Redesigning a minibinder against a polyhydroxyalkanoic acid system protein

The target is a polyhydroxyalkanoic acid system protein from the Bacteroidota/Chlorobiota group, possibly a single domain of it.

Target sequence: MRIELTHDLEKEKGTACAEKIFKQLSDEYKDEFSDLEQETNGNIINFSFKIRGMHVKGNITVNNKNVVIDSKLPFAARMFQGMIETKIKENAEKMISECK

Starting binder: DEEDERELREFEEAMEKVLEFIKRRKEEGEEVEEEEVEEYLAVLSLLAIIFFSGSKNPEVREIAFRQLEELEEIIRKLL

A model of the two together, with the target as the first chain:
Amino acid sequence: MRIELTHDLEKEKGTACAEKIFKQLSDEYKDEFSDLEQETNGNIINFSFKIRGMHVKGNITVNNKNVVIDSKLPFAARMFQGMIETKIKENAEKMISECK
Amino acid sequence: DEEDERELREFEEAMEKVLEFIKRRKEEGEEVEEEEVEEYLAVLSLLAIIFFSGSKNPEVREIAFRQLEELEEIIRKLL
């Protein structure tokens, strides 16, 4: 699954924004996740976690004009892939717009 | 909030799709394995997080996960 969205932030500010959002979500939903890992290398945020025993793994690449989210989801998620992509894009755009 | 209500309805539609899919398989005489059910529930849990990650109202999250618990009970009775 690959999602691309646009943003107006510089790469460095965009990366800091993405890290902040990820931390907020992980704290808010900590009872739903296990084995949460995040590693930021420059403008790439690598992540992995479990939810109800399902492994999710991926990365977020923050460029000067866009953000690319690439994630490997289990086969069962294909039933909702379009919905997942739409909602991630909508919510990420909203959260990034609130960054300063 | 109207946005939260719309997202709850969309999440309910996703849960209904899973339930309808399982019901159809049971009606056709197919065996639905517990591992497969767990994968659908895991995907729905992920959807709930994705749907409500932007919400400023924590009660919406609680409603969504309570609804998912109710769905899990319904599905397990069908197995």

The target's site combines nonpolar strand residues (Phe49, Ile51, Met54) with helical ones (Tyr29, Phe80, Met83, Ile84), bordered by Arg52 and Lys87. The binder has three helices and lays the second across this surface. All structures and binding outcomes here come from computer prediction, not measurement. Each round makes swaps in the template, the best binder so far.

1. Once serine 45 to tryptophan is adopted, the binder is predicted to hold the target about as before. The serine in helix 2 touches target Ile51, and the indole adds Glu32 and Arg52. Binder Leu41 and Phe65 lose those same two partners, so the contacts may simply change hands. The template stays.

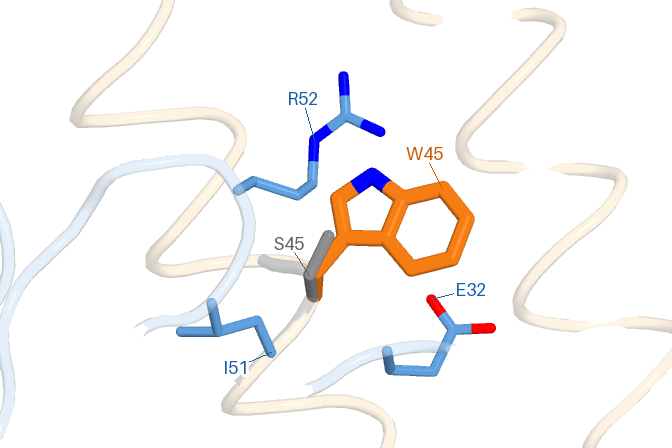
Serine 45 to tryptophan, with the old side chain gray, the new one orange, and target Glu32, Ile51 and Arg52 blue. Throughout, dashed lines are the polar contacts of just the one model drawn; the text goes by what most predictions agree on, which may be fewer bonds.

2. As a result of alanine 42 to isoleucine, predicted affinity is neither gained nor lost. The larger helix 2 side chain keeps target Met54 and reaches Arg52, but binder Val43 and Leu46 let go of Met54, which may offset the addition. The swap is dropped.

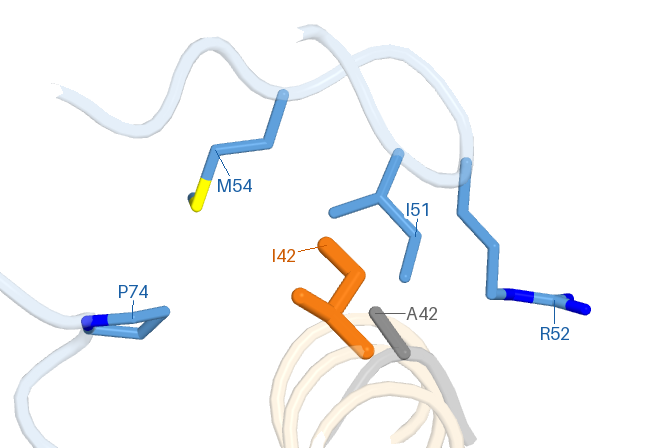
Alanine 42 to isoleucine, with target Ile51, Arg52, Met54 and Pro74.

3. If the binder takes leucine 41 to aspartate and serine 53 to phenylalanine, its complex is expected to form about as readily. Asp41 turns packing against target Arg52 into a salt bridge, while binder Glu38 loses its own bridge to that arginine. In the loop after helix 2, Phe53 keeps target Leu25 and adds Tyr29, Asn91 and Met95. Neither swap is kept.

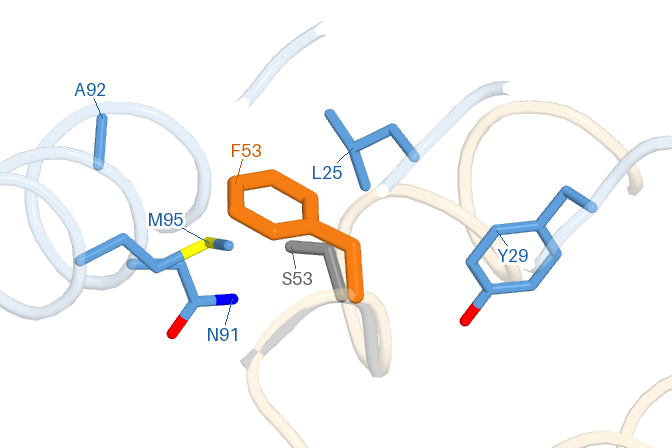
Serine 53 to phenylalanine, with target Leu25, Tyr29, Asn91 and Met95.

4. With leucine 47 to tryptophan and arginine 61 to methionine, the binder is predicted to bind more loosely. Trp47 adds target Met83 to the leucine's partners, Phe80 and Ile84. In helix 3, Met61 retains target Tyr29 but cannot replace the arginine's hydrogen bond to the Glu28 backbone. Crowding or the missing bond could be responsible, and both swaps are discarded.

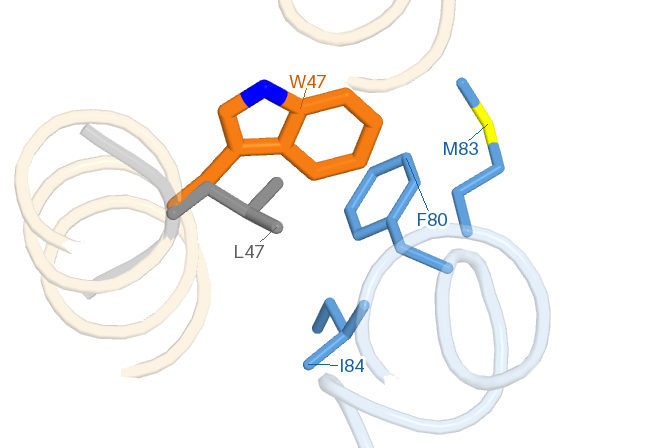
Leucine 47 to tryptophan, with target Phe80, Met83 and Ile84.

5. As a result of lysine 17 to arginine and glycine 54 to alanine, predicted affinity rises. In helix 1, Arg17 still lies against target Phe80 and adds a hydrogen bond to the Met79 backbone. The loop glycine only grazes the target, whereas alanine's methyl rests on target Asn91 and may stiffen the loop. Either could help, and the pair enters the template.

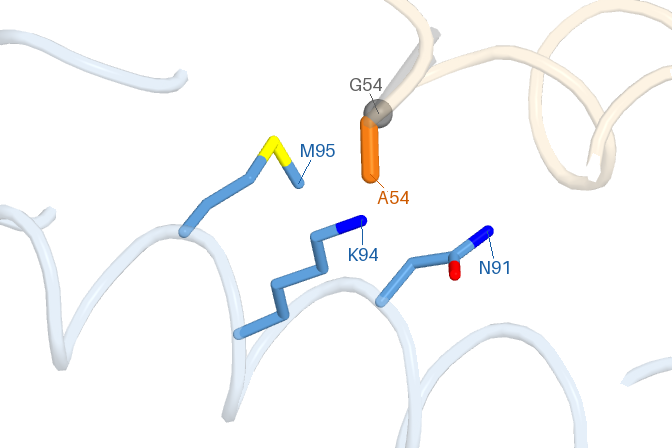
Glycine 54 to alanine, with target Asn91, Lys94 and Met95.

6. If the binder undergoes glutamate 7 to proline and arginine 17 to glutamine, the modelled complex forms about as readily. Pro7 gives up a salt bridge to target Lys87, and Gln17 keeps Phe80 without the bond to Met79. A new bridge from binder Arg6 to target Glu90 may compensate, or the lost links may matter little. The template stands.

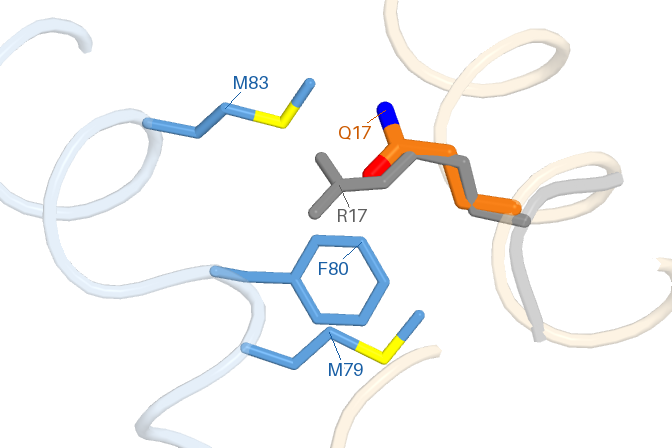
Arginine 17 to glutamine, with target Met79, Phe80 and Met83.

7. Once glutamate 10 to methionine and leucine 47 to glutamine are adopted, predicted binding weakens. Met10 in helix 1 trades a salt bridge with target Lys87 for packing on Met83. Gln47 stays against target Phe80 and Ile84 but loses Met83, and puts a polar amide on a greasy surface. Both changes are plausible costs, and neither carries forward.

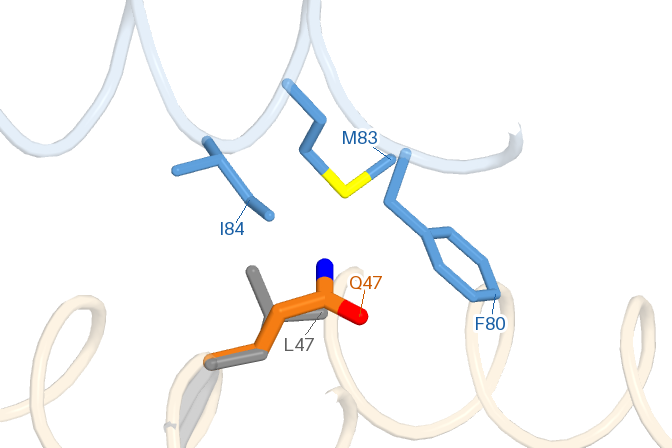
Leucine 47 to glutamine, with target Phe80, Met83 and Ile84.

8. Glutamate 10 to aspartate and leucine 46 to tyrosine leave computed affinity about level. The shorter acid still pairs with target Lys87. Tyr46 keeps target Phe49, Ile51 and Met54 and extends to Leu73 and Ile84, while binder Leu44 leaves Phe80. The pocket seems to accept a ring without rewarding it, and the template is unchanged.

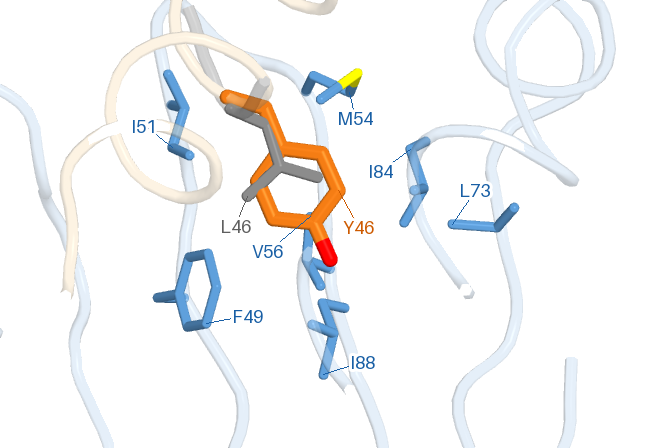
Leucine 46 to tyrosine, with target Phe49, Ile51, Met54, Leu73 and Ile84.

9. If the binder undergoes alanine 14 to valine and isoleucine 50 to lysine, its complex is predicted to form far less readily. In the template, Ala14 sits on target Phe80, and Ile50 on Lys87 and Ile88. The variant cannot be placed reliably, so its contacts are unknown. A positive charge between Lys87 and nonpolar side chains looks costly, though valine could also crowd Phe80. Both are dropped.

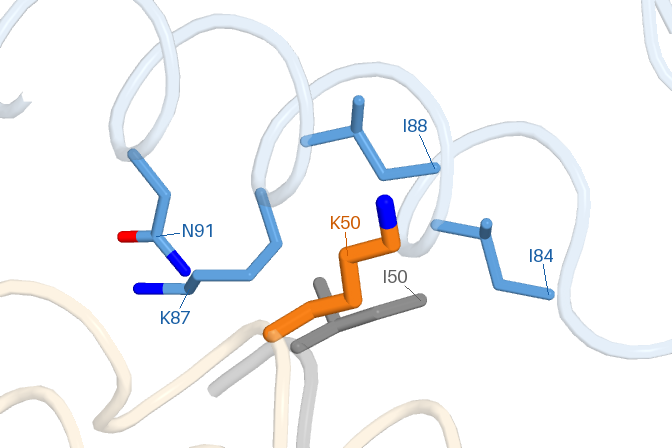
Isoleucine 50 to lysine, with target Ile84, Lys87, Ile88 and Asn91.

10. With isoleucine 49 to tyrosine, the binder is expected to grip more loosely. The ring keeps target Tyr29 and Phe33 and adds Leu25. However, binder Phe65 loses target Tyr29, and the backbone of binder Phe51 loses its hydrogen bond to Asn91. The added bulk may unseat this end of helix 2, and isoleucine stays.

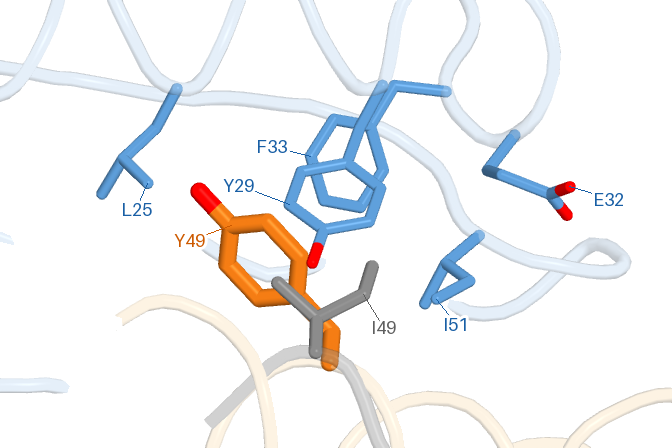
Isoleucine 49 to tyrosine, with target Leu25, Tyr29 and Phe33.

11. As a result of serine 53 to alanine, predicted affinity hardly moves. Alanine preserves the packing on target Leu25 and Met95 but lacks the serine's hydrogen bond to Asn91. With phenylalanine also tolerated in round 3, this loop position appears permissive. The template keeps serine.

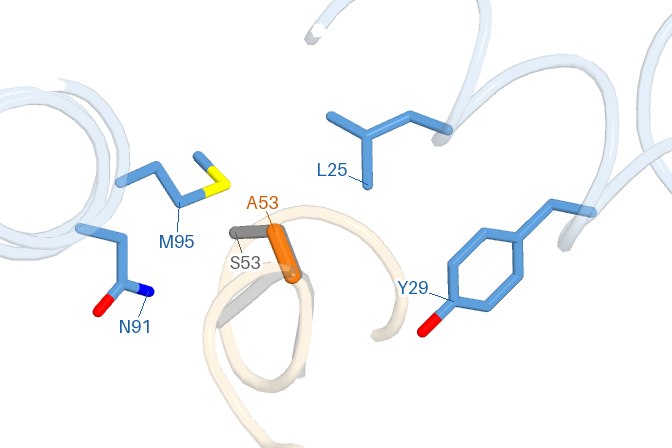
Serine 53 to alanine, with target Leu25, Asn91 and Met95.

12. If the binder takes leucine 46 to glutamine, the modelled complex forms less readily. Leucine nestles against target Phe49, Ile51 and Met54, while glutamine only brushes Ile51, Met54 and Val56. Since tyrosine is tolerated in round 8, the pocket probably needs a substantial nonpolar surface, which an amide does not supply. Leucine remains.

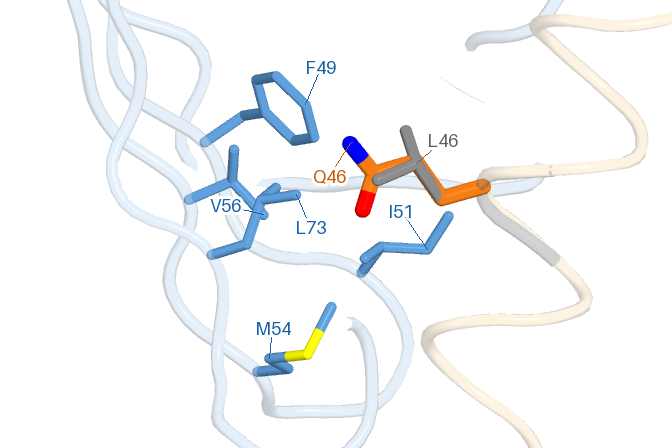
Leucine 46 to glutamine, with target Phe49, Ile51, Met54 and Val56.

13. Once phenylalanine 51 to isoleucine is adopted, the binder is predicted to bind more tightly. Near the end of helix 2, the new residue keeps the packing on target Lys87 and the backbone hydrogen bond to Asn91, but leaves Met83. The contacts do not explain the gain, though a smaller side chain might fit more comfortably. The swap joins the template.

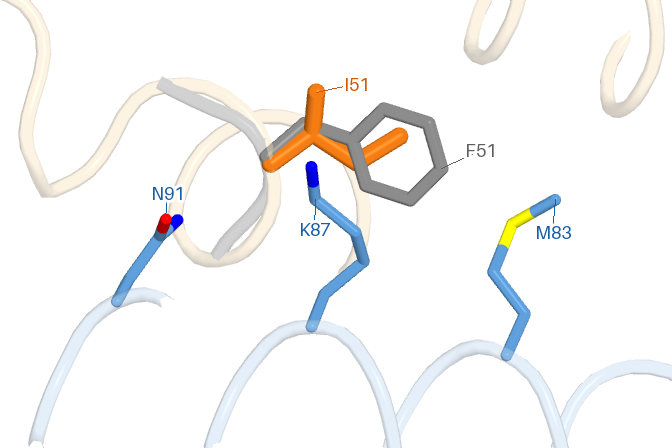
Phenylalanine 51 to isoleucine, with target Met83, Lys87 and Asn91.

14. As a result of glutamate 2 to lysine and phenylalanine 65 to tyrosine, computed affinity increases. Binder position 2 has no lasting target contact in either form. In helix 3, Tyr65 meets target Tyr29 and Glu32 just as phenylalanine does, and binder Ser45 regains target Ile51. The hydroxyl may suit this partly polar edge, but the contacts reveal no clear cause. Both swaps carry forward.

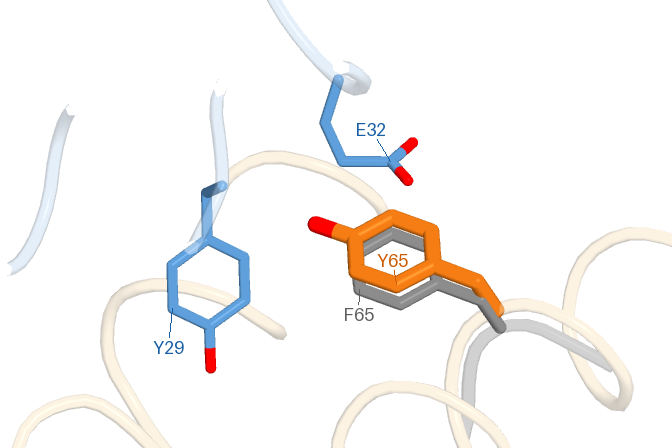
Phenylalanine 65 to tyrosine, with target Tyr29 and Glu32.

15. If the binder undergoes alanine 42 to leucine and phenylalanine 52 to histidine, its complex is expected to form less readily. Leu42 keeps target Met54 and exchanges Arg52 for Ile51 and Pro74, while binder Val43 and Leu46 lose Met54. His52, like the phenylalanine, scarcely reaches target Tyr29. Round 2 loses the same Met54 contacts without penalty, so the cause is unclear. The template stays.

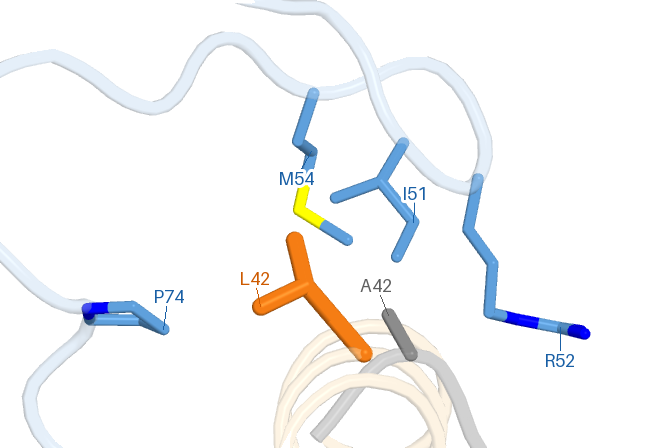
Alanine 42 to leucine, with target Ile51, Arg52, Met54 and Pro74.

16. With serine 45 to leucine and leucine 47 to isoleucine, predicted binding is looser. Leu45 adds target Glu32 to Ile51, and Ile47 adds Ile84 to Phe80 and Met83. Yet binder Leu46 loses target Phe49, binder Ile50 loses Ile84, and binder Ala54 loses Met95, suggesting that helix 2 seats differently. Neither swap is retained.

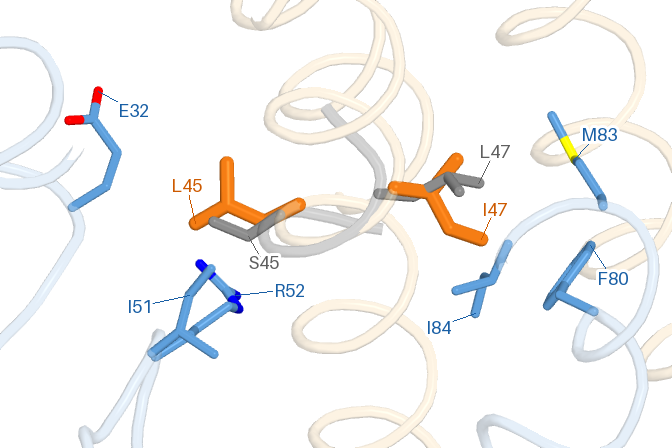
Serine 45 to leucine and leucine 47 to isoleucine, with target Glu32, Ile51, Phe80, Met83 and Ile84.

17. As a result of serine 45 to leucine alone, predicted affinity falls. Leucine again touches target Glu32 and Ile51, while binder Ser53, Ala54 and Tyr65 lose target Leu25, Met95 and Tyr29, respectively. This swap could thus account for the previous round's loss. Tryptophan is tolerated here on an earlier template, so shape seems likelier to matter than size alone. Serine stays.

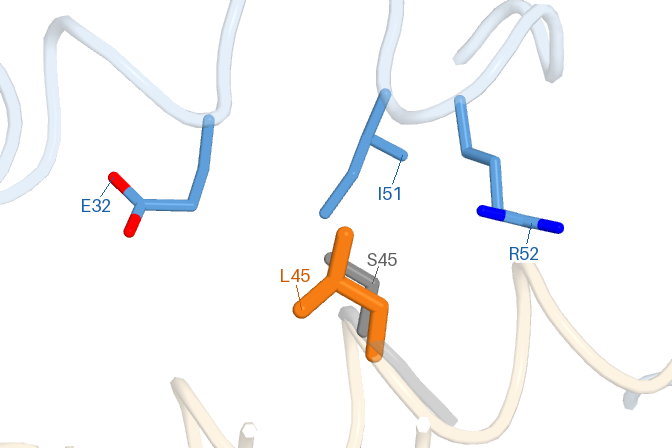
Serine 45 to leucine, with target Glu32, Ile51 and Arg52.

18. If the binder undergoes leucine 47 to tyrosine, its complex is predicted to form far less readily. Tyrosine keeps target Met83 and gains Ile84 but leaves Phe80. Binder Arg17 and Leu44 also lose Phe80, and the Arg17 bond to the target Met79 backbone disappears. The rigid, polar-tipped ring appears to disrupt the cluster around Phe80, and the swap is dropped.

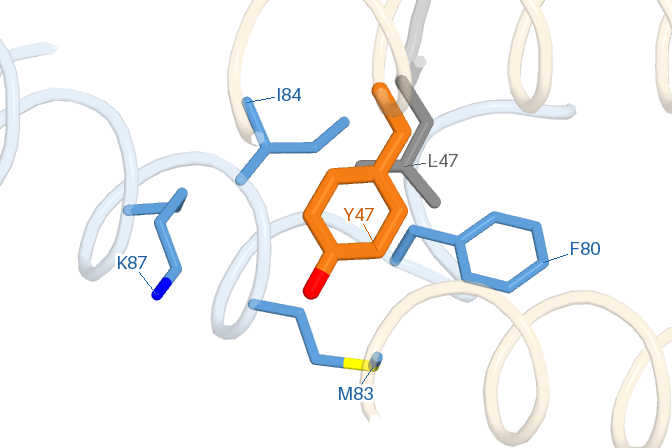
Leucine 47 to tyrosine, with target Phe80, Met83 and Ile84.

The best design is the template from round 14, predicted to bind far better than the starting binder. It carries glutamate 2 to lysine, lysine 17 to arginine, phenylalanine 51 to isoleucine, glycine 54 to alanine and phenylalanine 65 to tyrosine.

Final binder: DKEDERELREFEEAMERVLEFIKRRKEEGEEVEEEEVEEYLAVLSLLAIIIFSASKNPEVREIAYRQLEELEEIIRKLL

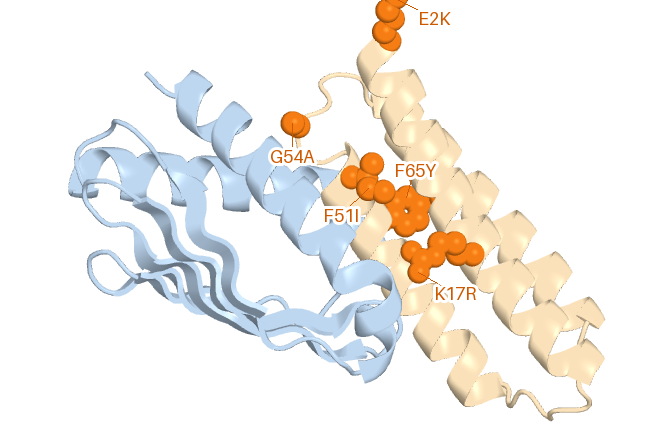
The final complex, with the target pale blue, the binder pale orange and side chains that differ from the start as orange spheres.

The predictions favor a closely fitted, nonpolar helix 2. Binder position 47 prefers leucine against target Phe80 and Met83: every variant replacing it fares worse, though only tyrosine is tried alone. Position 46 wants leucine or a comparable nonpolar surface against target Phe49, Ile51 and Met54. Isoleucine suits binder position 49 beside target Tyr29, and positions 50 and 51 beside Lys87, where the binder's backbone also bonds to Asn91.

Around this core, the models favor binder Arg17 with Ala54, and Tyr65 with Lys2, each supported only as a pair. The best design also keeps acids facing target Lys87 and Arg52, and binder Arg61 against target Glu28, while position 53 is flexible. The predictions disfavor glutamine at binder position 46, tyrosine at 47 or 49, leucine at 45, and probably lysine at 50. Larger side chains often reach more of this target without improving predicted binding, apparently because their neighbors lose contact in return.